# Tuning a minibinder against a PAS domain-containing protein

A tryptophan stands out in this binding site, set in a largely hydrophobic helix with acidic residues nearby. Neighbouring strands and loops complete the surface. The target is a PAS domain-containing protein from Gammaproteobacteria, and the starting binder was an 84-residue miniprotein with four helices.

Target sequence: MSDQFEMAEFHWLMDILQTIDVGLVVLDREYNIKLWNSFMENHSGLRPDQTKNQNLFSLFSEIDEAWFKKKAEAVFLLKTRAFVIHEQRPYLFRFENNHPITGRADYMFQNATIIPLSNLDGSTDHICLIVYDVTRAATNQSDLQKLLSQNSSS

Starting binder: SSSLMELVVRFIRDALRGGGDDDDIDELFRAILKALKDDDGSDDDKTEFIALLAQIFRALAKNSKSFRDLLKRFIEEFEEERRR

The two are predicted to dock like this:
Amino acid sequence: MSDQFEMAEFHWLMDILQTIDVGLVVLDREYNIKLWNSFMENHSGLRPDQTKNQNLFSLFSEIDEAWFKKKAEAVFLLKTRAFVIHEQRPYLFRFENNHPITGRADYMFQNATIIPLSNLDGSTDHICLIVYDVTRAATNQSDLQKLLSQNSSS
Amino acid sequence: SSSLMELVVRFIRDALRGGGDDDDIDELFRAILKALKDDDGSDDDKTEFIALLAQIFRALAKNSKSFRDLLKRFIEEFEEERRR
Repeated sequence: MSDQFEMAEFHWLMDILQTIDVGLVVLDREYNIKLWNSFMENHSGLRPDQTKNQNLFSLFSEIDEAWFKKKAEAVFLLKTRAFVIHEQRPYLFRFENNHPITGRADYMFQNATIIPLSNLDGSTDHICLIVYDVTRAATNQSDLQKLLSQNSSS
Repeated sequence: SSSLMELVVRFIRDALRGGGDDDDIDELFRAILKALKDDDGSDDDKTEFIALLAQIFRALAKNSKSFRDLLKRFIEEFEEERRR
């Protein structure tokens, strides 16, 4: 009975995490990677087995380690979520933009949310990064703002 | 076990109701974690990984509409397979 759940439900739960249209990264307190979903694999070119238990900053030198740790330490300590928005930092991970989207850079614009993963006793041993591709939304919003400016000046 | 699966399905359905009370989601999350600890007789590494998955699902259900929409699709697929 319990063995049947462990295999079928485990695969079902993992399928959910793999097919979601956002990046999912789970980190422990030492910033070692515990989960790396298909979004992250597809855009980074790194398979989950290449990232498991590897230090985030060793794999992705474009991440400002001191800045990121300051954000993440607040999440661990205060158990509240933190946000990284593309208007302040265009990306956390420098992924190439494979779509023909015009702009200054050939990379994905990202928003990210850092959320605590809480144990039953309320302690937090892990955090989860949710990475959103906002390239189209950021580009469309900029284009709309330009059009609205032009119309109001006429 | 079937009892753990029933808790997981109820957790997913409650997350999918939209506008659901976060306290209800938290109570089901706590029940899932307790059942995982009570059900584990022998495999600590497997139990720890499943507990981490439950924490991820709880956090995503609270923080992502995309995740909630994906859960709806997967629940529908799960229920179709059960009818077989």

All structures and outcomes here were computed, so each verdict reflects a prediction and not an experiment. Each round made its swaps on the template, meaning the best design up to that point.

## 1. Phe74Arg

Phe74Arg, in the binder's fourth helix, was predicted to be advantageous. The phenylalanine had rested against target Trp12, Asp15, Ile16 and Thr19. Arginine still lay against Trp12 and Ile16 but formed a salt bridge with Asp15. Its long hydrocarbon stem and charged tip probably suited this border between greasy and acidic surface. This design became the template.

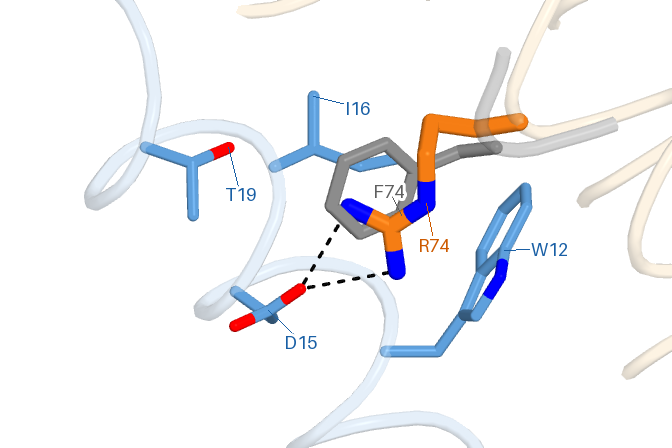
Phe74Arg beside target Trp12, Asp15, Ile16 and Thr19, with the old side chain gray, the new one orange and target residues blue. Here and below, any dashes link polar atoms that lie close in one sampled model; the text follows the consensus of the predictions, so the two can differ.

## 2. Ser42Ile

The loop swap Ser42Ile was predicted to be advantageous. Neither residue touched the target consistently, so direct contact did not explain the gain. Elsewhere, binder Phe29 moved from target Leu120 to Leu13, binder Leu33 left Leu120, and binder Arg58 gained a hydrogen bond to the backbone of target Ser118. Ile42 joined Arg74 in the template.

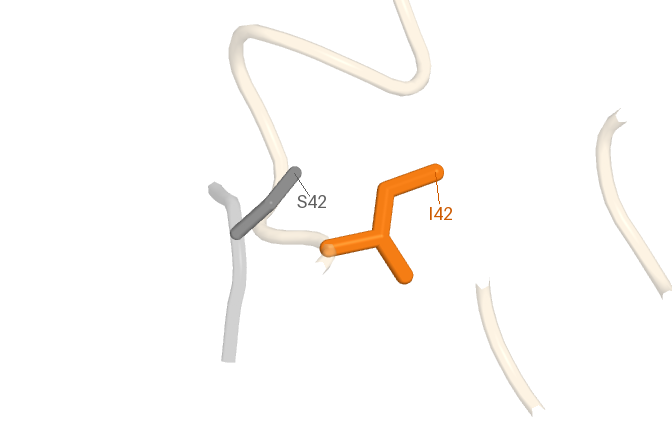
Ser42Ile, with no target residue near enough to draw.

## 3. Ser64Pro

Ser64Pro, in the loop before the fourth helix, was predicted to be severely damaging. Serine had only grazed target Ile20, Ile130 and Tyr132, and proline made no lasting contact. The binder shifted, and its first helix lost contacts with target Glu9 and Trp12. Proline's restricted backbone may have distorted the turn. The template stayed unchanged.

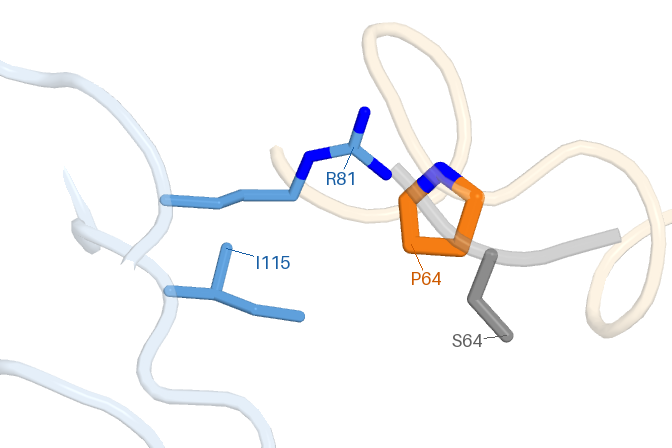
Ser64Pro near target Arg81 and Ile115, with the old binder superimposed on the new pose.

## 4. Ala59Tyr and Leu60Tyr

Together, Ala59Tyr and Leu60Tyr in the third helix came out as strongly damaging in the prediction. Tyr59 kept alanine's contact with target Ile115 and added Ile130, while Tyr60 abandoned target Leu24 and Ile130 for Ile20. The binder changed position, suggesting too much bulk against the strands, though neither swap could be blamed individually.

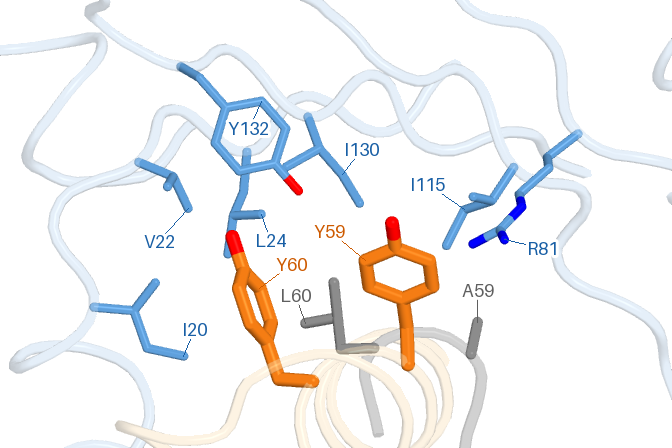
Ala59Tyr and Leu60Tyr among target residues including Ile20, Leu24, Ile115 and Ile130.

## 5. Phe57Ile

The prediction for Phe57Ile, in the third helix, was damaging. Isoleucine reached target Leu13 and Leu17 just as the ring had, but neighbouring binder residues suffered: Arg58 lost its bond to target Ser118, and Ala59 left target Ile115. A smaller, branched side chain probably filled this space less well.

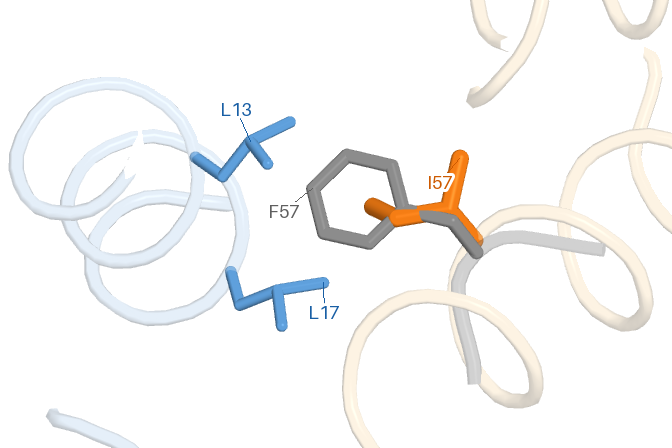
Phe57Ile against target Leu13 and Leu17.

## 6. Phe29Trp

Phe29Trp, in the second helix, was predicted to be tolerated, with essentially no change. Tryptophan gave up phenylalanine's contact with target Leu13, while binder Val8 picked that residue up, perhaps compensating. With nothing gained overall, the template kept Phe29.

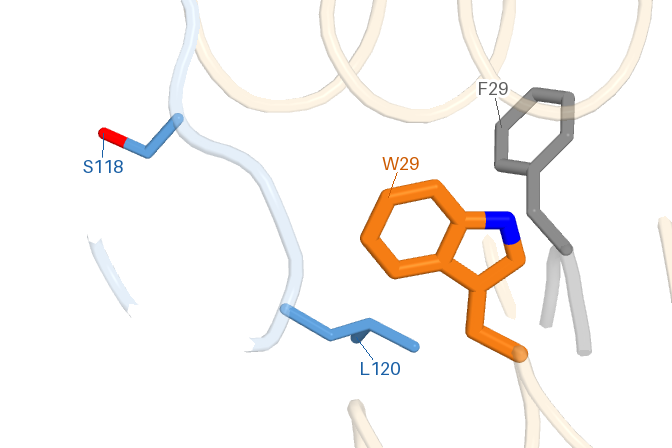
Phe29Trp near target Ser118 and Leu120, with the old binder overlaid on the new pose.

## 7. Ile12His and Ile56Val

Pairing Ile12His in the first helix with Ile56Val in the third was predicted to be damaging. Histidine lost the contact with target Trp12, and valine held target Leu17 but no longer reached Val26. Both swaps thinned the hydrophobic packing, so either could have been responsible.

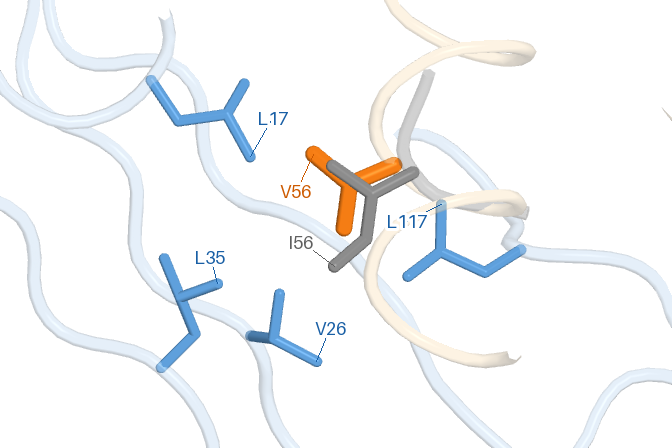
Ile56Val with target Leu17, Val26, Leu35 and Leu117.

## 8. Met5Ala

In the first helix, Met5Ala had a damaging predicted effect. The backbone hydrogen bond to target Glu9 survived, as it needed no side chain, but methionine's packing against Glu9 and Trp12 disappeared. Alanine was probably too short to cover this stretch of the target helix.

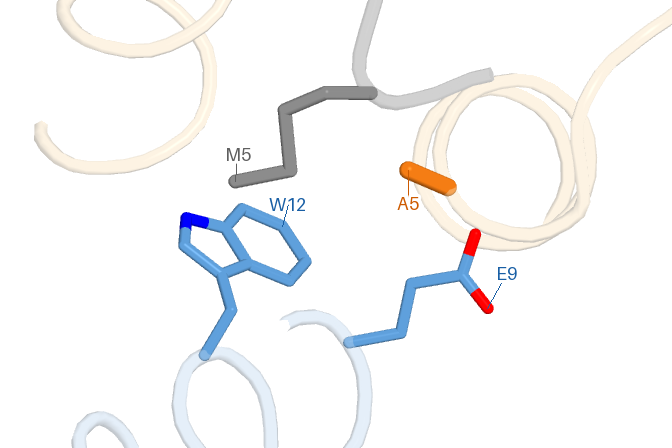
Met5Ala beside target Glu9 and Trp12.

## 9. Arg58Asn

Arg58Asn, in the third helix, was predicted to be damaging. Arginine had donated a hydrogen bond to the backbone of target Ser118, whereas asparagine found no regular partner. Asparagine can make such bonds too, so the likely problem was its shorter reach.

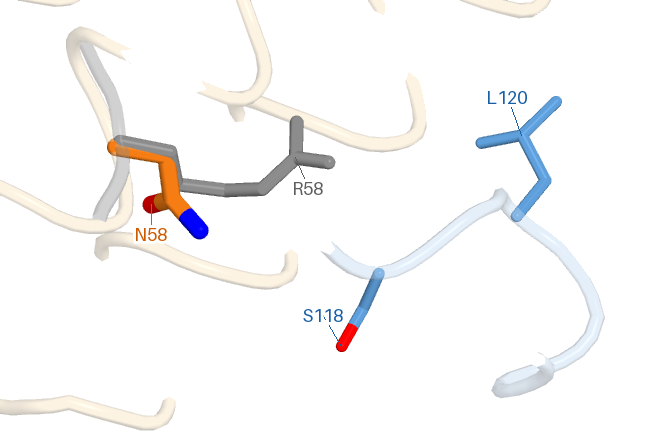
Arg58Asn near target Ser118 and Leu120.

## 10. Arg74Met

Modelling rated Arg74Met as damaging. Methionine preserved the packing against target Trp12 and Ile16, but lost the salt bridge to Asp15 and the hydrogen bond that arginine made to Thr19 in this template. That pointed to the charged tip as the source of arginine's advantage.

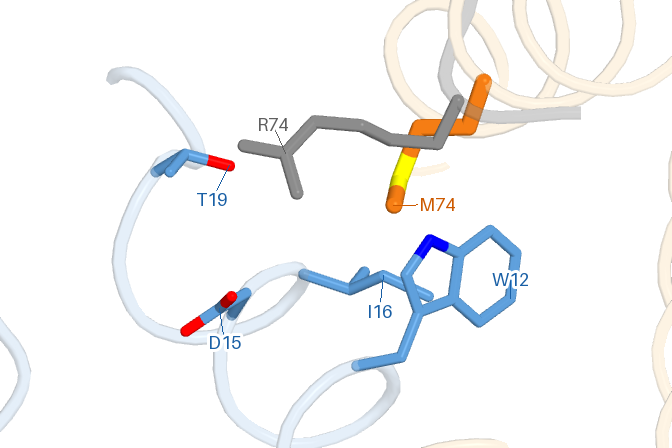
Arg74Met with target Trp12, Asp15, Ile16 and Thr19.

## 11. Leu71Val

Leu71Val, in the fourth helix, was predicted to be damaging. Leucine had sat against target Ile16, while valine only brushed Ile16 and Ile20. The binder resettled, losing first-helix contacts with target Glu9 and Trp12. Leucine's extra length may have helped seat the whole bundle.

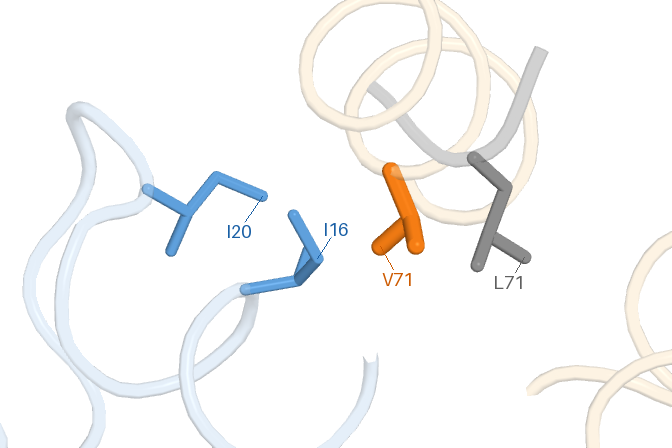
Leu71Val facing target Ile16 and Ile20.

## 12. Leu70Met

One position earlier, Leu70Met was tolerated, leaving the prediction about level. Leucine had touched target Ile16 and Ile20, and methionine touched Thr19 and Ile20. Exchanging one sizeable nonpolar side chain for another seemed an even trade, and the template retained leucine.

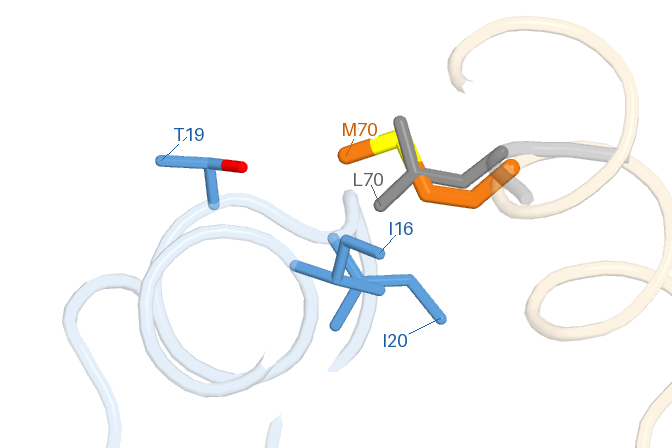
Leu70Met beside target Ile16, Thr19 and Ile20.

## 13. Phe57Ala

Phe57Ala was predicted to be highly damaging. Alanine lost the ring's contacts with target Leu13 and Leu17, and binder Gln55 and Arg58 both lost hold of target Ser118. With isoleucine costing less in round 5, the trend suggested that this position needed to fill a large hydrophobic space.

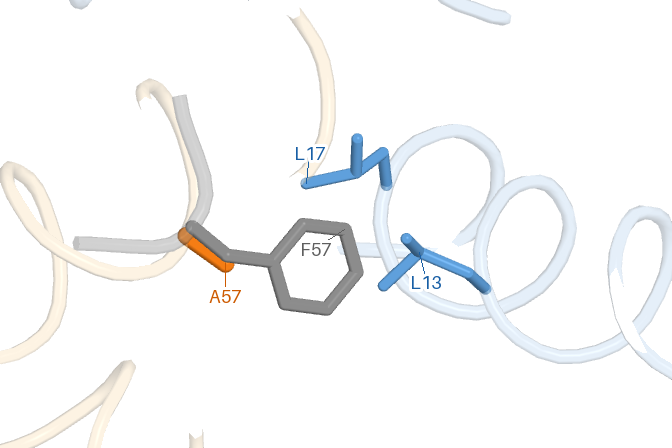
Phe57Ala opposite target Leu13 and Leu17.

## 14. Val9Ala

The computed effect of Val9Ala, in the first helix, was damaging. Valine had leaned on target Trp12, and alanine fell short of it. Contacts from binder Phe29 and Arg58 also lapsed. Even a small hydrophobic contact with the tryptophan appeared useful.

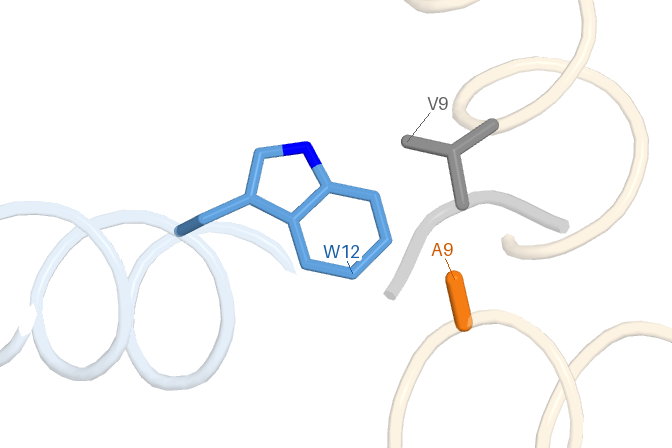
Val9Ala next to target Trp12.

## 15. Leu70Asp

Leu70Asp was predicted to be damaging. Aspartate hardly reached target Ile16 and Ile20, which leucine had covered, and the binder's first helix lost contacts too. Since methionine had been tolerated here, the likely cost was placing a short, charged group against nonpolar surface.

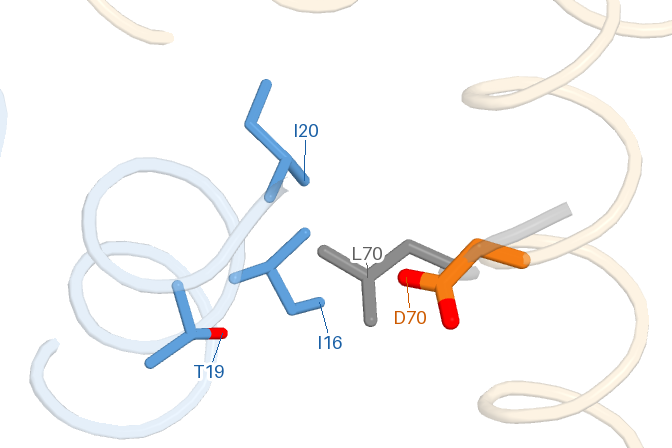
Leu70Asp near target Ile16, Thr19 and Ile20.

## 16. Asp26Ile and Arg74Phe

Asp26Ile in the second helix, combined with the reversion Arg74Phe, was predicted to be severely damaging. Position 26 only skimmed target Leu120 before and after. Phe74 kept target Trp12 and Ile16 but lost the polar links to Asp15 and Thr19. That loss fitted rounds 1 and 10, although Asp26Ile may have added to the cost.

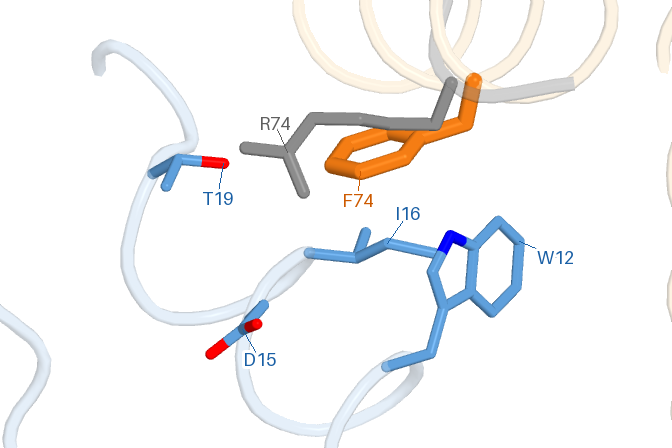
Arg74Phe against target Trp12, Asp15, Ile16 and Thr19.

## 17. Phe49Trp and Arg58His

The third-helix pair Phe49Trp and Arg58His was modelled as damaging. Phenylalanine had nestled against target Phe10 and Met14, whereas tryptophan merely grazed target Lys34 and Lys52 in a shifted pose. Histidine lost the bond to target Ser118. Excess bulk at 49 and insufficient reach at 58 were both plausible causes.

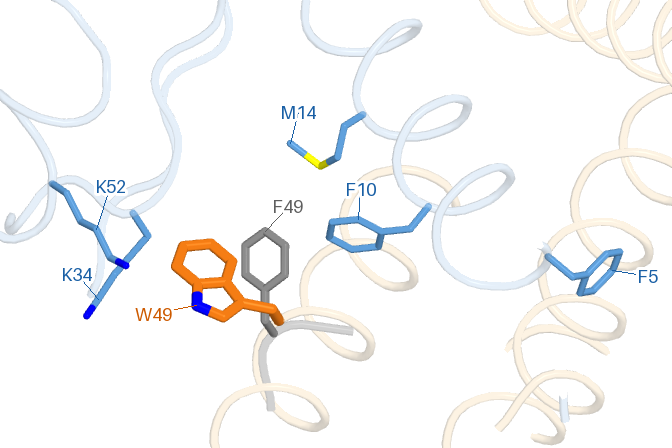
Phe49Trp with target Phe5, Phe10, Met14, Lys34 and Lys52.

## 18. Val8Gln

Val8Gln, in the first helix, was predicted to be tolerated, with no clear change. Valine had touched target Glu9, while glutamine hydrogen-bonded to that residue's backbone and reached Trp12 and Leu13. Binder Met5 lost its own hold on Glu9, possibly cancelling the gain. The swap was not kept.

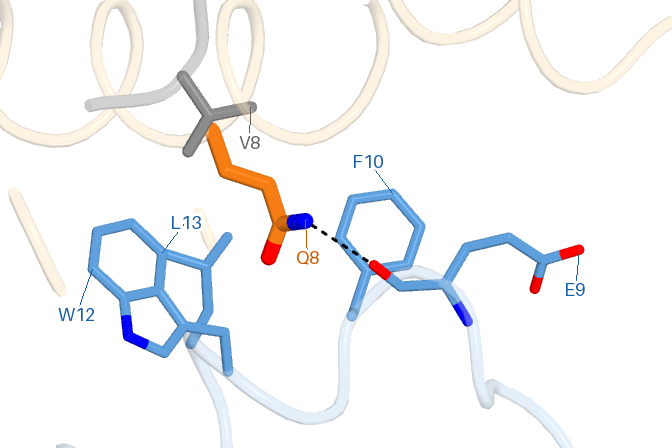
Val8Gln beside target Glu9, Phe10, Trp12 and Leu13.

## 19. Ile50Met and Phe78Tyr

Ile50Met in the third helix, together with Phe78Tyr in the fourth, was predicted to be strongly advantageous. Neither original residue had consistently met the target. Methionine now lay against target Phe10 and Leu13, while tyrosine lightly brushed Trp12. Binder Met5 and Val8 also gained target Ala8 and Leu13, respectively. Methionine's flexible reach offered a plausible explanation, but neither swap was tested alone. Both entered the template.

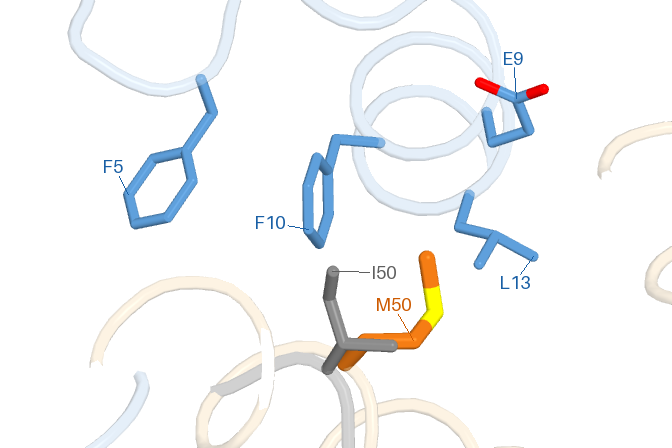
Ile50Met among target Phe5, Glu9, Phe10 and Leu13.

## What this target wants from a binder

The best design carried Ser42Ile, Ile50Met, Phe74Arg and Phe78Tyr. It was predicted to be far better than the start, with a confidently modelled interface.

Final binder: SSSLMELVVRFIRDALRGGGDDDDIDELFRAILKALKDDDGIDDDKTEFMALLAQIFRALAKNSKSFRDLLKRRIEEYEEERRR

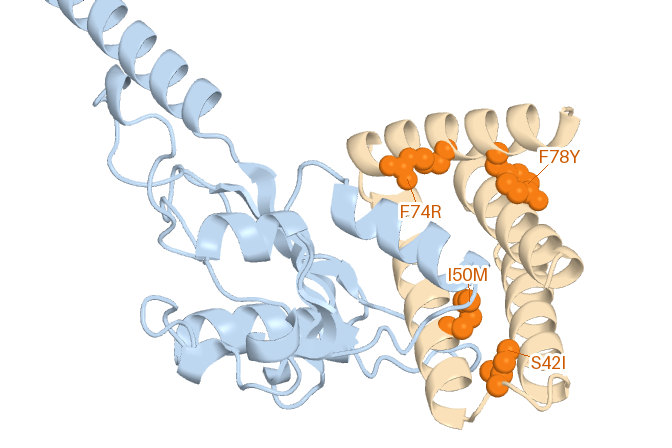
The final complex, with the target pale blue, the binder pale orange and side chains that differ from the start as orange spheres.

The predictions favored broad hydrophobic coverage of the target helix. On the binder, that meant a large ring at 57 against target Leu13 and Leu17, leucine at 71 against Ile16, and leucine or methionine at 70 near Ile20. Binder Met5 and Val9 covered target Trp12. Binder Phe49 and Met50 covered target Phe10, with Met50 supported only in combination with Tyr78. Toward the target's strands, the best design kept binder Ile56, Ala59 and Leu60.

At the edges, the predictions favored long polar side chains: binder Arg74 for target Asp15 and Thr19, and binder Arg58 for the backbone of target Ser118. Isoleucine was preferred to serine at loop position 42, although its contact with target Met7 showed up only in the final complex.

The changes to avoid, by these predictions, were shortening the hydrophobic contact residues, replacing either of those arginines, and putting aspartate at 70 or proline at 64. Tyrosines at 59 and 60 and tryptophan at 49 were also disfavored, though only as parts of paired swaps.